The problem at this site on the DUF961 domain-containing protein from Bacillales is mixed chemistry. Its strands and loops place aliphatic side chains and a tryptophan among acidic groups, amides and a lysine, so a binder has to cover nonpolar surface while accommodating the charges around it.

Target sequence: MSINVRDLLDASKLGKKGLVVEAPEPYTKYENGEKTDEIAGYRYQVILSASTWDKISIKVEESSPSIKKEQFQNDNPIPVIMEDLSANAYVTRDRRVGLSFKANSIHPEK

Starting binder, a nanobody: QVQLQESGGGLVQAGGSLRLSCAASGSSIPLRLVGWYRQAPGKQREFVAISVRKVEEYAGSVKGRFTISRDNAKNTVYLQMNSLEPEDTAVYYCNVWRNRRDYWGQGTQVTVSA

This is the structural model for those sequences.
Amino acid sequence: MSINVRDLLDASKLGKKGLVVEAPEPYTKYENGEKTDEIAGYRYQVILSASTWDKISIKVEESSPSIKKEQFQNDNPIPVIMEDLSANAYVTRDRRVGLSFKANSIHPEK
Amino acid sequence: QVQLQESGGGLVQAGGSLRLSCAASGSSIPLRLVGWYRQAPGKQREFVAISVRKVEEYAGSVKGRFTISRDNAKNTVYLQMNSLEPEDTAVYYCNVWRNRRDYWGQGTQVTVSA
Repeated sequence: MSINVRDLLDASKLGKKGLVVEAPEPYTKYENGEKTDEIAGYRYQVILSASTWDKISIKVEESSPSIKKEQFQNDNPIPVIMEDLSANAYVTRDRRVGLSFKANSIHPEK
Repeated sequence: QVQLQESGGGLVQAGGSLRLSCAASGSSIPLRLVGWYRQAPGKQREFVAISVRKVEEYAGSVKGRFTISRDNAKNTVYLQMNSLEPEDTAVYYCNVWRNRRDYWGQGTQVTVSA
């Protein structure tokens, strides 16, 4: 099939605002099927506060995270803006459809 | 590993009240991010209520009627449901987010008769 599922999915209904619930964690690049020691970006755990209130994991390709552990005063979540949120679909081992998410950027709301 | 068990569901007439409980076991760490979701037959699971520190939010259809609360000493989350309507009929699930993982209970049935 030449149709790419990512091109058919539209994440705009999930909104641009969210709540980051913990410090993002780095993920690394893979080259030729092998893990490198080079950081590809950061993975954010976000509550979709402008839509479903589901919790999702969003990858952002960036050299440093926009939010650090010290910014979570009293363990409160941080309001954020997500730019260009996109989704892709995949099939899990138990034959359910899963979603993966990426954004161009995630940054604190003011 | 956290395990969640919901209780308190049942059959109630419209206008009545129920209090759901969700007991968490397998951890002594206080609950931080907790929620309630529901699924009616033939529909997708939908948001009901969430509590995280200073943030509490409710689905529009239940706001003013339902209240989420917790007792951290007992590792238990509650959902007080007042002024119940037949449209509230569903299986209710509690949800806890910890250590980058969602934990879900097996659900408790709530049936509201006209």

Residues are numbered sequentially along each chain, not by an antibody scheme, and CDR1 to CDR3 are the nanobody's variable loops. All structures and outcomes here are computed, and none has been confirmed by experiment. Each variant is built on the running best and compared with it.

## Binder position 95

The first variant has serine in place of Asn95, a CDR3 residue that hydrogen-bonds to the target's Lys55. It is predicted to bind less tightly than the running best, so asparagine stays. Serine makes no stable target contact, probably because it is too short to reach the lysine.

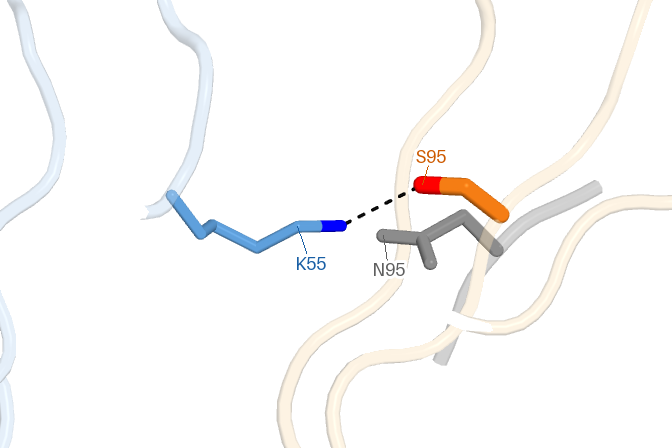
Serine in place of Asn95 is shown with target Lys55, with the old side chain gray, the new one orange and target residues blue. In every panel, a dashed line is a polar contact in that particular model; the text goes by what most predictions agree on, which may be fewer bonds.

## Binder position 54

Glutamate goes in place of Lys54, which sits in CDR2 and only grazes target Asn76. The predicted result is no real change, and lysine is retained. Glutamate grazes the same residue, although binder Asn95 loses its bond to target Lys55. So marginal a contact may make charge unimportant here.

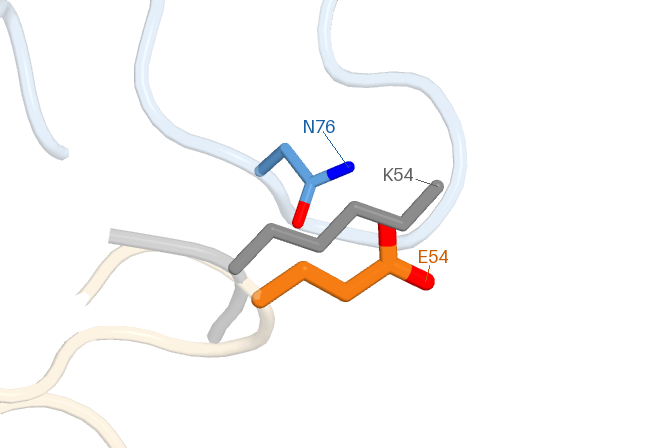
Glutamate in place of Lys54 is shown with target Asn76.

## Binder position 102

Histidine in place of Asp102 alters a CDR3 residue that forms a salt bridge with target Lys55. This leaves the binder's predicted hold far looser, and the substitution is dropped. No reliable binding arrangement emerges. Histidine is larger and mostly neutral, which suggests that the lysine needs a negative partner here.

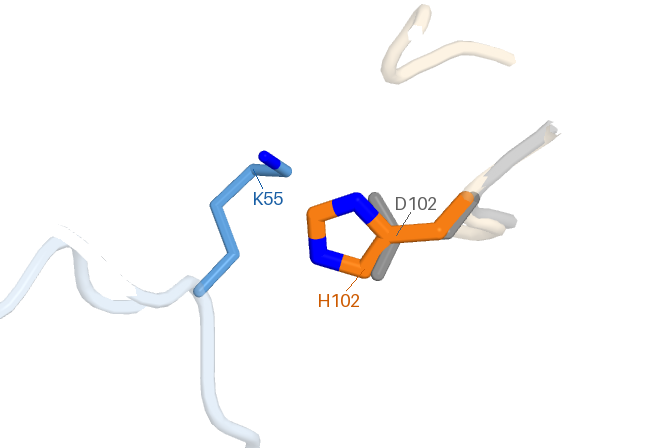
Histidine in place of Asp102 is shown with target Lys55, with the variant superimposed on the earlier design's pose.

## Binder position 50

Next comes leucine in place of Ile50, a CDR2 residue lying against target Trp53. Predicted affinity is essentially level, so isoleucine remains. Leucine meets the same ring, and the two isomers presumably supply similar nonpolar surface despite their different branching.

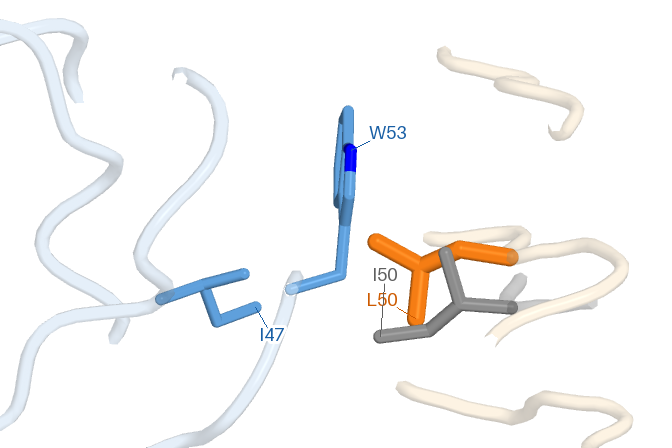
Leucine in place of Ile50 is shown with target Ile47 and Trp53.

## Binder position 32

This variant carries aspartate in place of Arg32. In CDR1, the arginine rests against target Asp75, forms a salt bridge with it, and hydrogen-bonds to the backbone of target Val21 and Asp75. Modelled binding appears diminished, and the running best stands. Aspartate holds no lasting contact, the binder shifts, and its Arg53 and Asn95 lose hydrogen bonds. Repulsion from target Asp75 is a plausible cause.

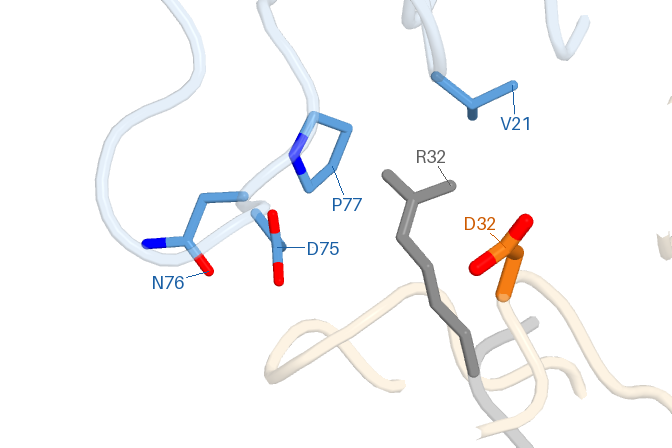
Aspartate in place of Arg32 is shown with target Val21, Asp75, Asn76 and Pro77.

## Binder position 33

Arginine goes in place of Leu33, the CDR1 residue nestled against target Val21, Ile47 and Lys55. Against the running best, this variant ranks far lower for predicted binding and is discarded. The complex cannot be modelled with confidence. A long, positive side chain probably fits badly among nonpolar groups and beside a lysine.

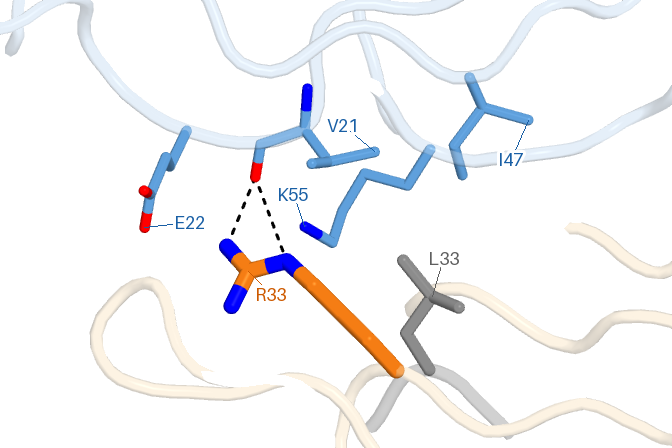
Arginine in place of Leu33 is shown with target Val21, Glu22, Ile47 and Lys55.

## Binder position 32 again

Serine in place of Arg32 changes the residue that engages target Asp75 and the Val21 backbone. The variant is predicted to bind more tightly and becomes the running best. Serine has no persistent contact, but binder Val52 now meets target Val21 and Ile47, and binder Arg53 switches its hydrogen bond from the backbone of target Asn74 to that of Val21. Binder Arg100 lets go of target Glu22.

A small neutral residue may let CDR2 settle closer. Since serine also gives up the arginine's contacts, aspartate's earlier penalty probably reflects its charge.

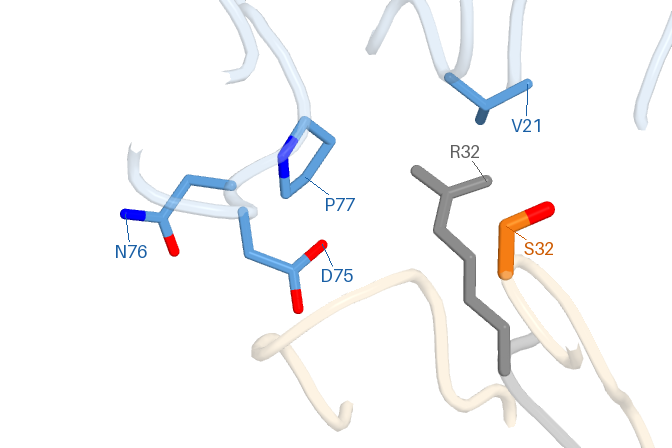
Serine in place of Arg32 is shown with target Val21, Asp75, Asn76 and Pro77.

## Binder positions 29, 54 and 57

Three substitutions arrive together: serine in place of Ile29, asparagine in place of Lys54 and phenylalanine in place of Glu57. Ile29, in CDR1, has no regular target contact. In CDR2, Lys54 now touches target Asp75 and shares a backbone hydrogen bond with it, while Glu57 lies against target Trp53. The predicted outcome is an improvement, and all three are carried forward.

Ser29 stays out of contact, Asn54 keeps the lysine's interactions, and Phe57 covers target Leu19, Trp53 and Pro77. Binder Val55 also reaches target Asn76, while binder Ile50 leaves target Ile47. An aromatic ring should suit that nonpolar patch, but this variant cannot apportion the credit.

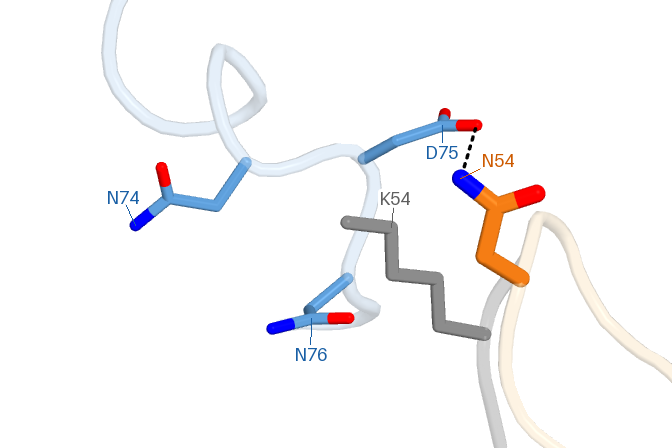
Asparagine in place of Lys54 is shown with target Asn74, Asp75 and Asn76.

## Binder position 54 again

Leucine goes in place of Asn54, which touches target Asp75 and bonds to it backbone to backbone. The modelled grip loosens, so asparagine is kept. Leucine only brushes Asp75, the backbone bond disappears, and neighbouring Val52 and Arg53 in the binder lose contacts, though its Arg100 gains some. This polar loop may accommodate lysine, glutamate or asparagine more readily than a hydrophobic side chain.

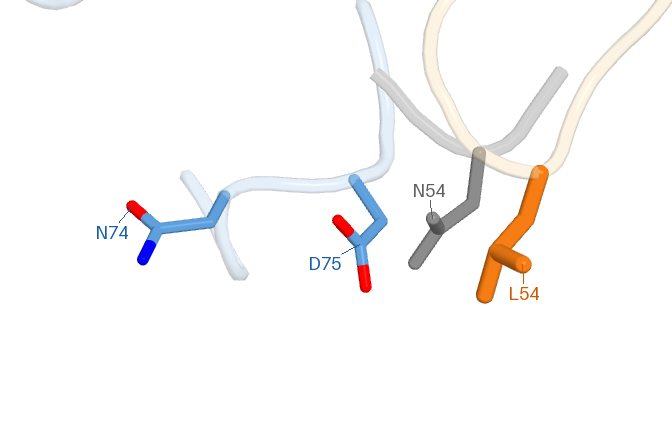
Leucine in place of Asn54 is shown with target Asn74 and Asp75.

## Binder position 33 again

Here isoleucine is in place of Leu33, which currently contacts target Val21 and Lys55. Predicted affinity rises, making this the running best. Isoleucine touches only Val21. Binder Trp97 joins it there and binder Arg100 regains its salt bridge with target Glu22, while CDR2 gives up some contacts, including the Asn54 bond to target Asp75. The different branching may make room for CDR3 while keeping the position nonpolar.

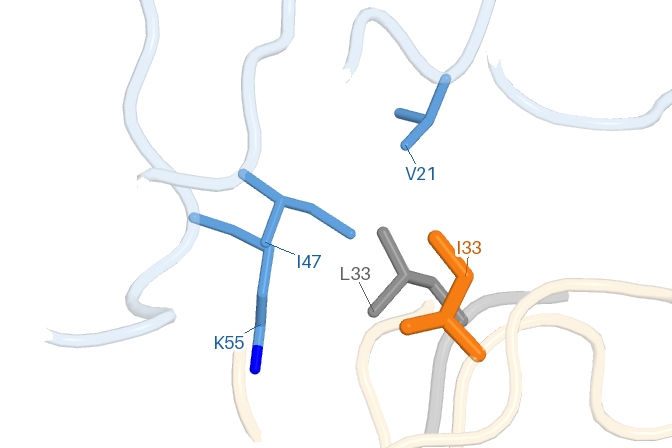
Isoleucine in place of Leu33 is shown with target Val21, Ile47 and Lys55.

## Binder position 53

Glycine in place of Arg53 removes a CDR2 side chain resting on target Asp75. Computed binding appears enhanced, and glycine joins the running best. It merely skims target Asn74, Asp75 and Asn76, so the contacts do not explain the gain. Less crowding or a freer backbone might contribute.

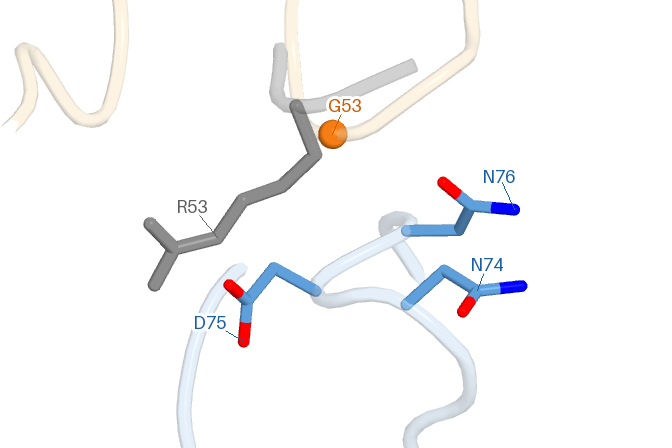
Glycine in place of Arg53 is shown with target Asn74, Asp75 and Asn76.

## Binder positions 33, 53 and 100

This variant combines histidine in place of Ile33, arginine in place of Gly53 and lysine in place of Arg100. Ile33 touches target Val21, Gly53 skims the loop around target Asp75, and Arg100, in CDR3, pairs with target Glu22 and Glu25 and leans on Gln45. It ranks far below the running best for predicted binding, and none of the three is kept.

His33 contacts target Lys55 instead of Val21, and Lys100 preserves both salt bridges. Arg53 engages the target extensively, including a salt bridge with Asp75, but binder Asn54, Val55 and Phe57 lose contacts with target Asn76 or Pro77. Earlier variants cast suspicion on positions 33 and 53, though no single cause is isolated.

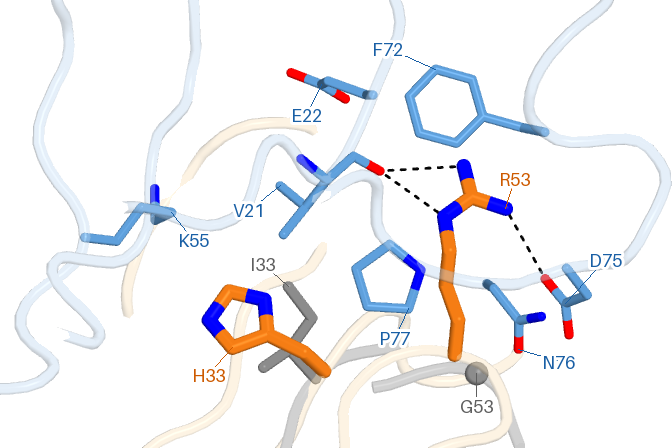
Arginine in place of Gly53 and histidine in place of Ile33 are shown with target residues including Val21, Lys55 and Asp75.

## Binder position 55

Isoleucine goes in place of Val55, a CDR2 residue touching target Asn76 and Pro77. The variant is expected to bind about as well as the running best, which keeps valine. Isoleucine contacts only Asn76, and its extra carbon apparently adds nothing useful.

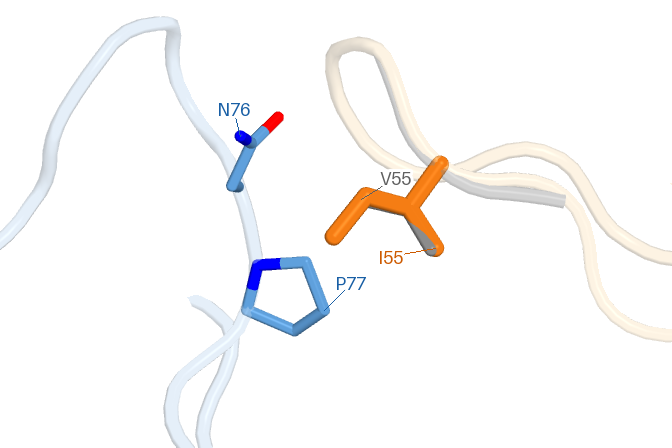
Isoleucine in place of Val55 is shown with target Asn76 and Pro77.

## Binder position 97

Glutamate in place of Trp97 replaces a CDR3 ring spanning target Val21, Gln45 and Lys55. The predicted effect is a loss, so tryptophan stays. Glutamate forms a salt bridge with Lys55, but binder Asn95 and Asp102 lose their bonds to that lysine. The new acid seems to compete with existing partners while sacrificing the ring's broad coverage.

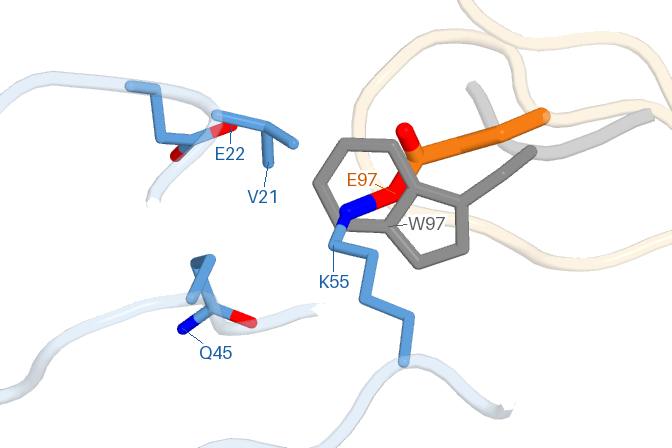
Glutamate in place of Trp97 is shown with target Val21, Glu22, Gln45 and Lys55.

## Binder position 50 again

Arginine goes in place of Ile50, which still lies against target Trp53. The modelled hold becomes far looser, and the substitution is rejected. Arginine touches target Ile47 and hydrogen-bonds to the Trp53 backbone. Binder Tyr37 trades its own bond to that backbone for one to target Asp54, and binder Asn95 and Trp97 lose contacts. Given that leucine is tolerated, this position probably needs a compact nonpolar group.

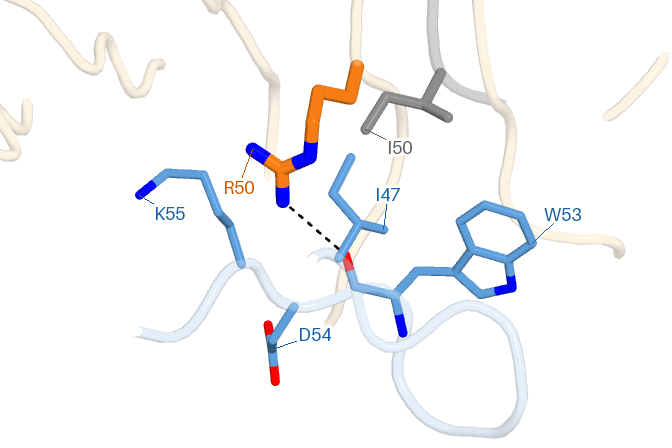
Arginine in place of Ile50 is shown with target Ile47, Trp53, Asp54 and Lys55.

## Binder position 57

Glutamate in place of Phe57 restores the starting residue where the ring covers target Leu19, Trp53 and Pro77. Predicted affinity falls, and phenylalanine is retained. Glutamate reaches only Trp53, though binder Ile50 recovers contact with target Ile47. This isolates position 57 and suggests that its nonpolar coverage contributed to the earlier three-substitution gain.

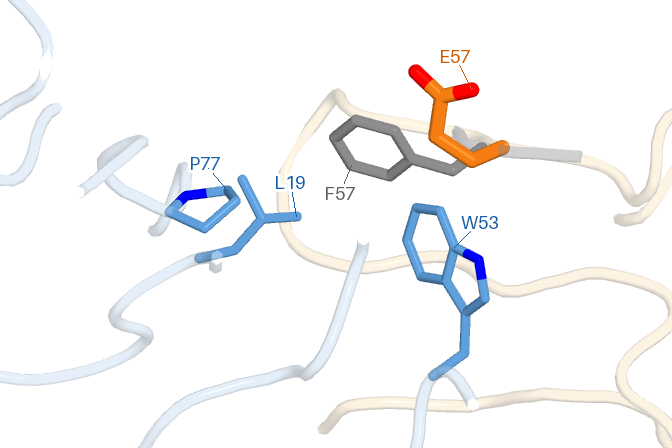
Glutamate in place of Phe57 is shown with target Leu19, Trp53 and Pro77.

## What the predictions favor

The overall best design differs from the start at Ser29, Ser32, Ile33, Gly53, Asn54 and Phe57. It is predicted to bind far better, with a confidently modelled interface.

Final sequence: QVQLQESGGGLVQAGGSLRLSCAASGSSSPLSIVGWYRQAPGKQREFVAISVGNVEFYAGSVKGRFTISRDNAKNTVYLQMNSLEPEDTAVYYCNVWRNRRDYWGQGTQVTVSA

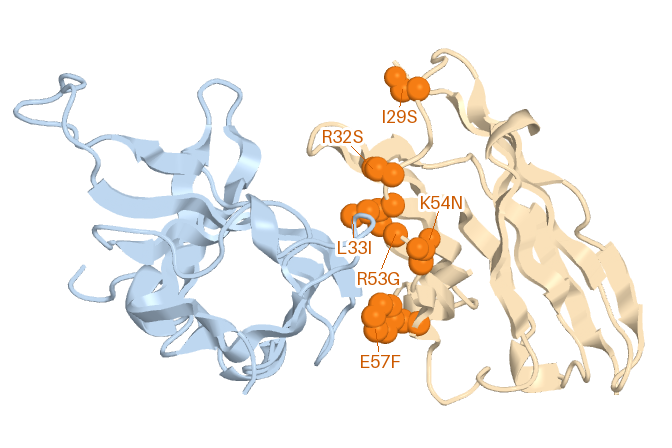
The whole final complex is shown with the target pale blue, the binder pale orange and side chains that differ from the start as orange spheres.

The predictions favor nonpolar cover for the target's Leu19, Val21, Trp53 and Pro77: an aromatic ring at binder position 57, isoleucine at 33, and isoleucine or leucine at 50. Binder Val52, Val55 and framework Phe47 add to this surface, while framework Tyr37 and Arg45 engage the target's Trp53 backbone and Asp54, respectively.

Target Lys55 appears best served by binder Asn95, Trp97 and Asp102, which offer a hydrogen bond, a broad ring and a negative charge. A positive residue at binder position 100 pairs with target Glu22 and Glu25. Near the target's Asp75 loop, the models prefer small neutral residues at binder positions 32 and 53 and a polar one at 54.

They argue against arginine at binder positions 33 and 50, acids at 32, 57 and 97, leucine at 54, and giving up Asn95 or Asp102. Above all, they disfavor gaining a salt bridge or hydrogen bond at the cost of nonpolar packing.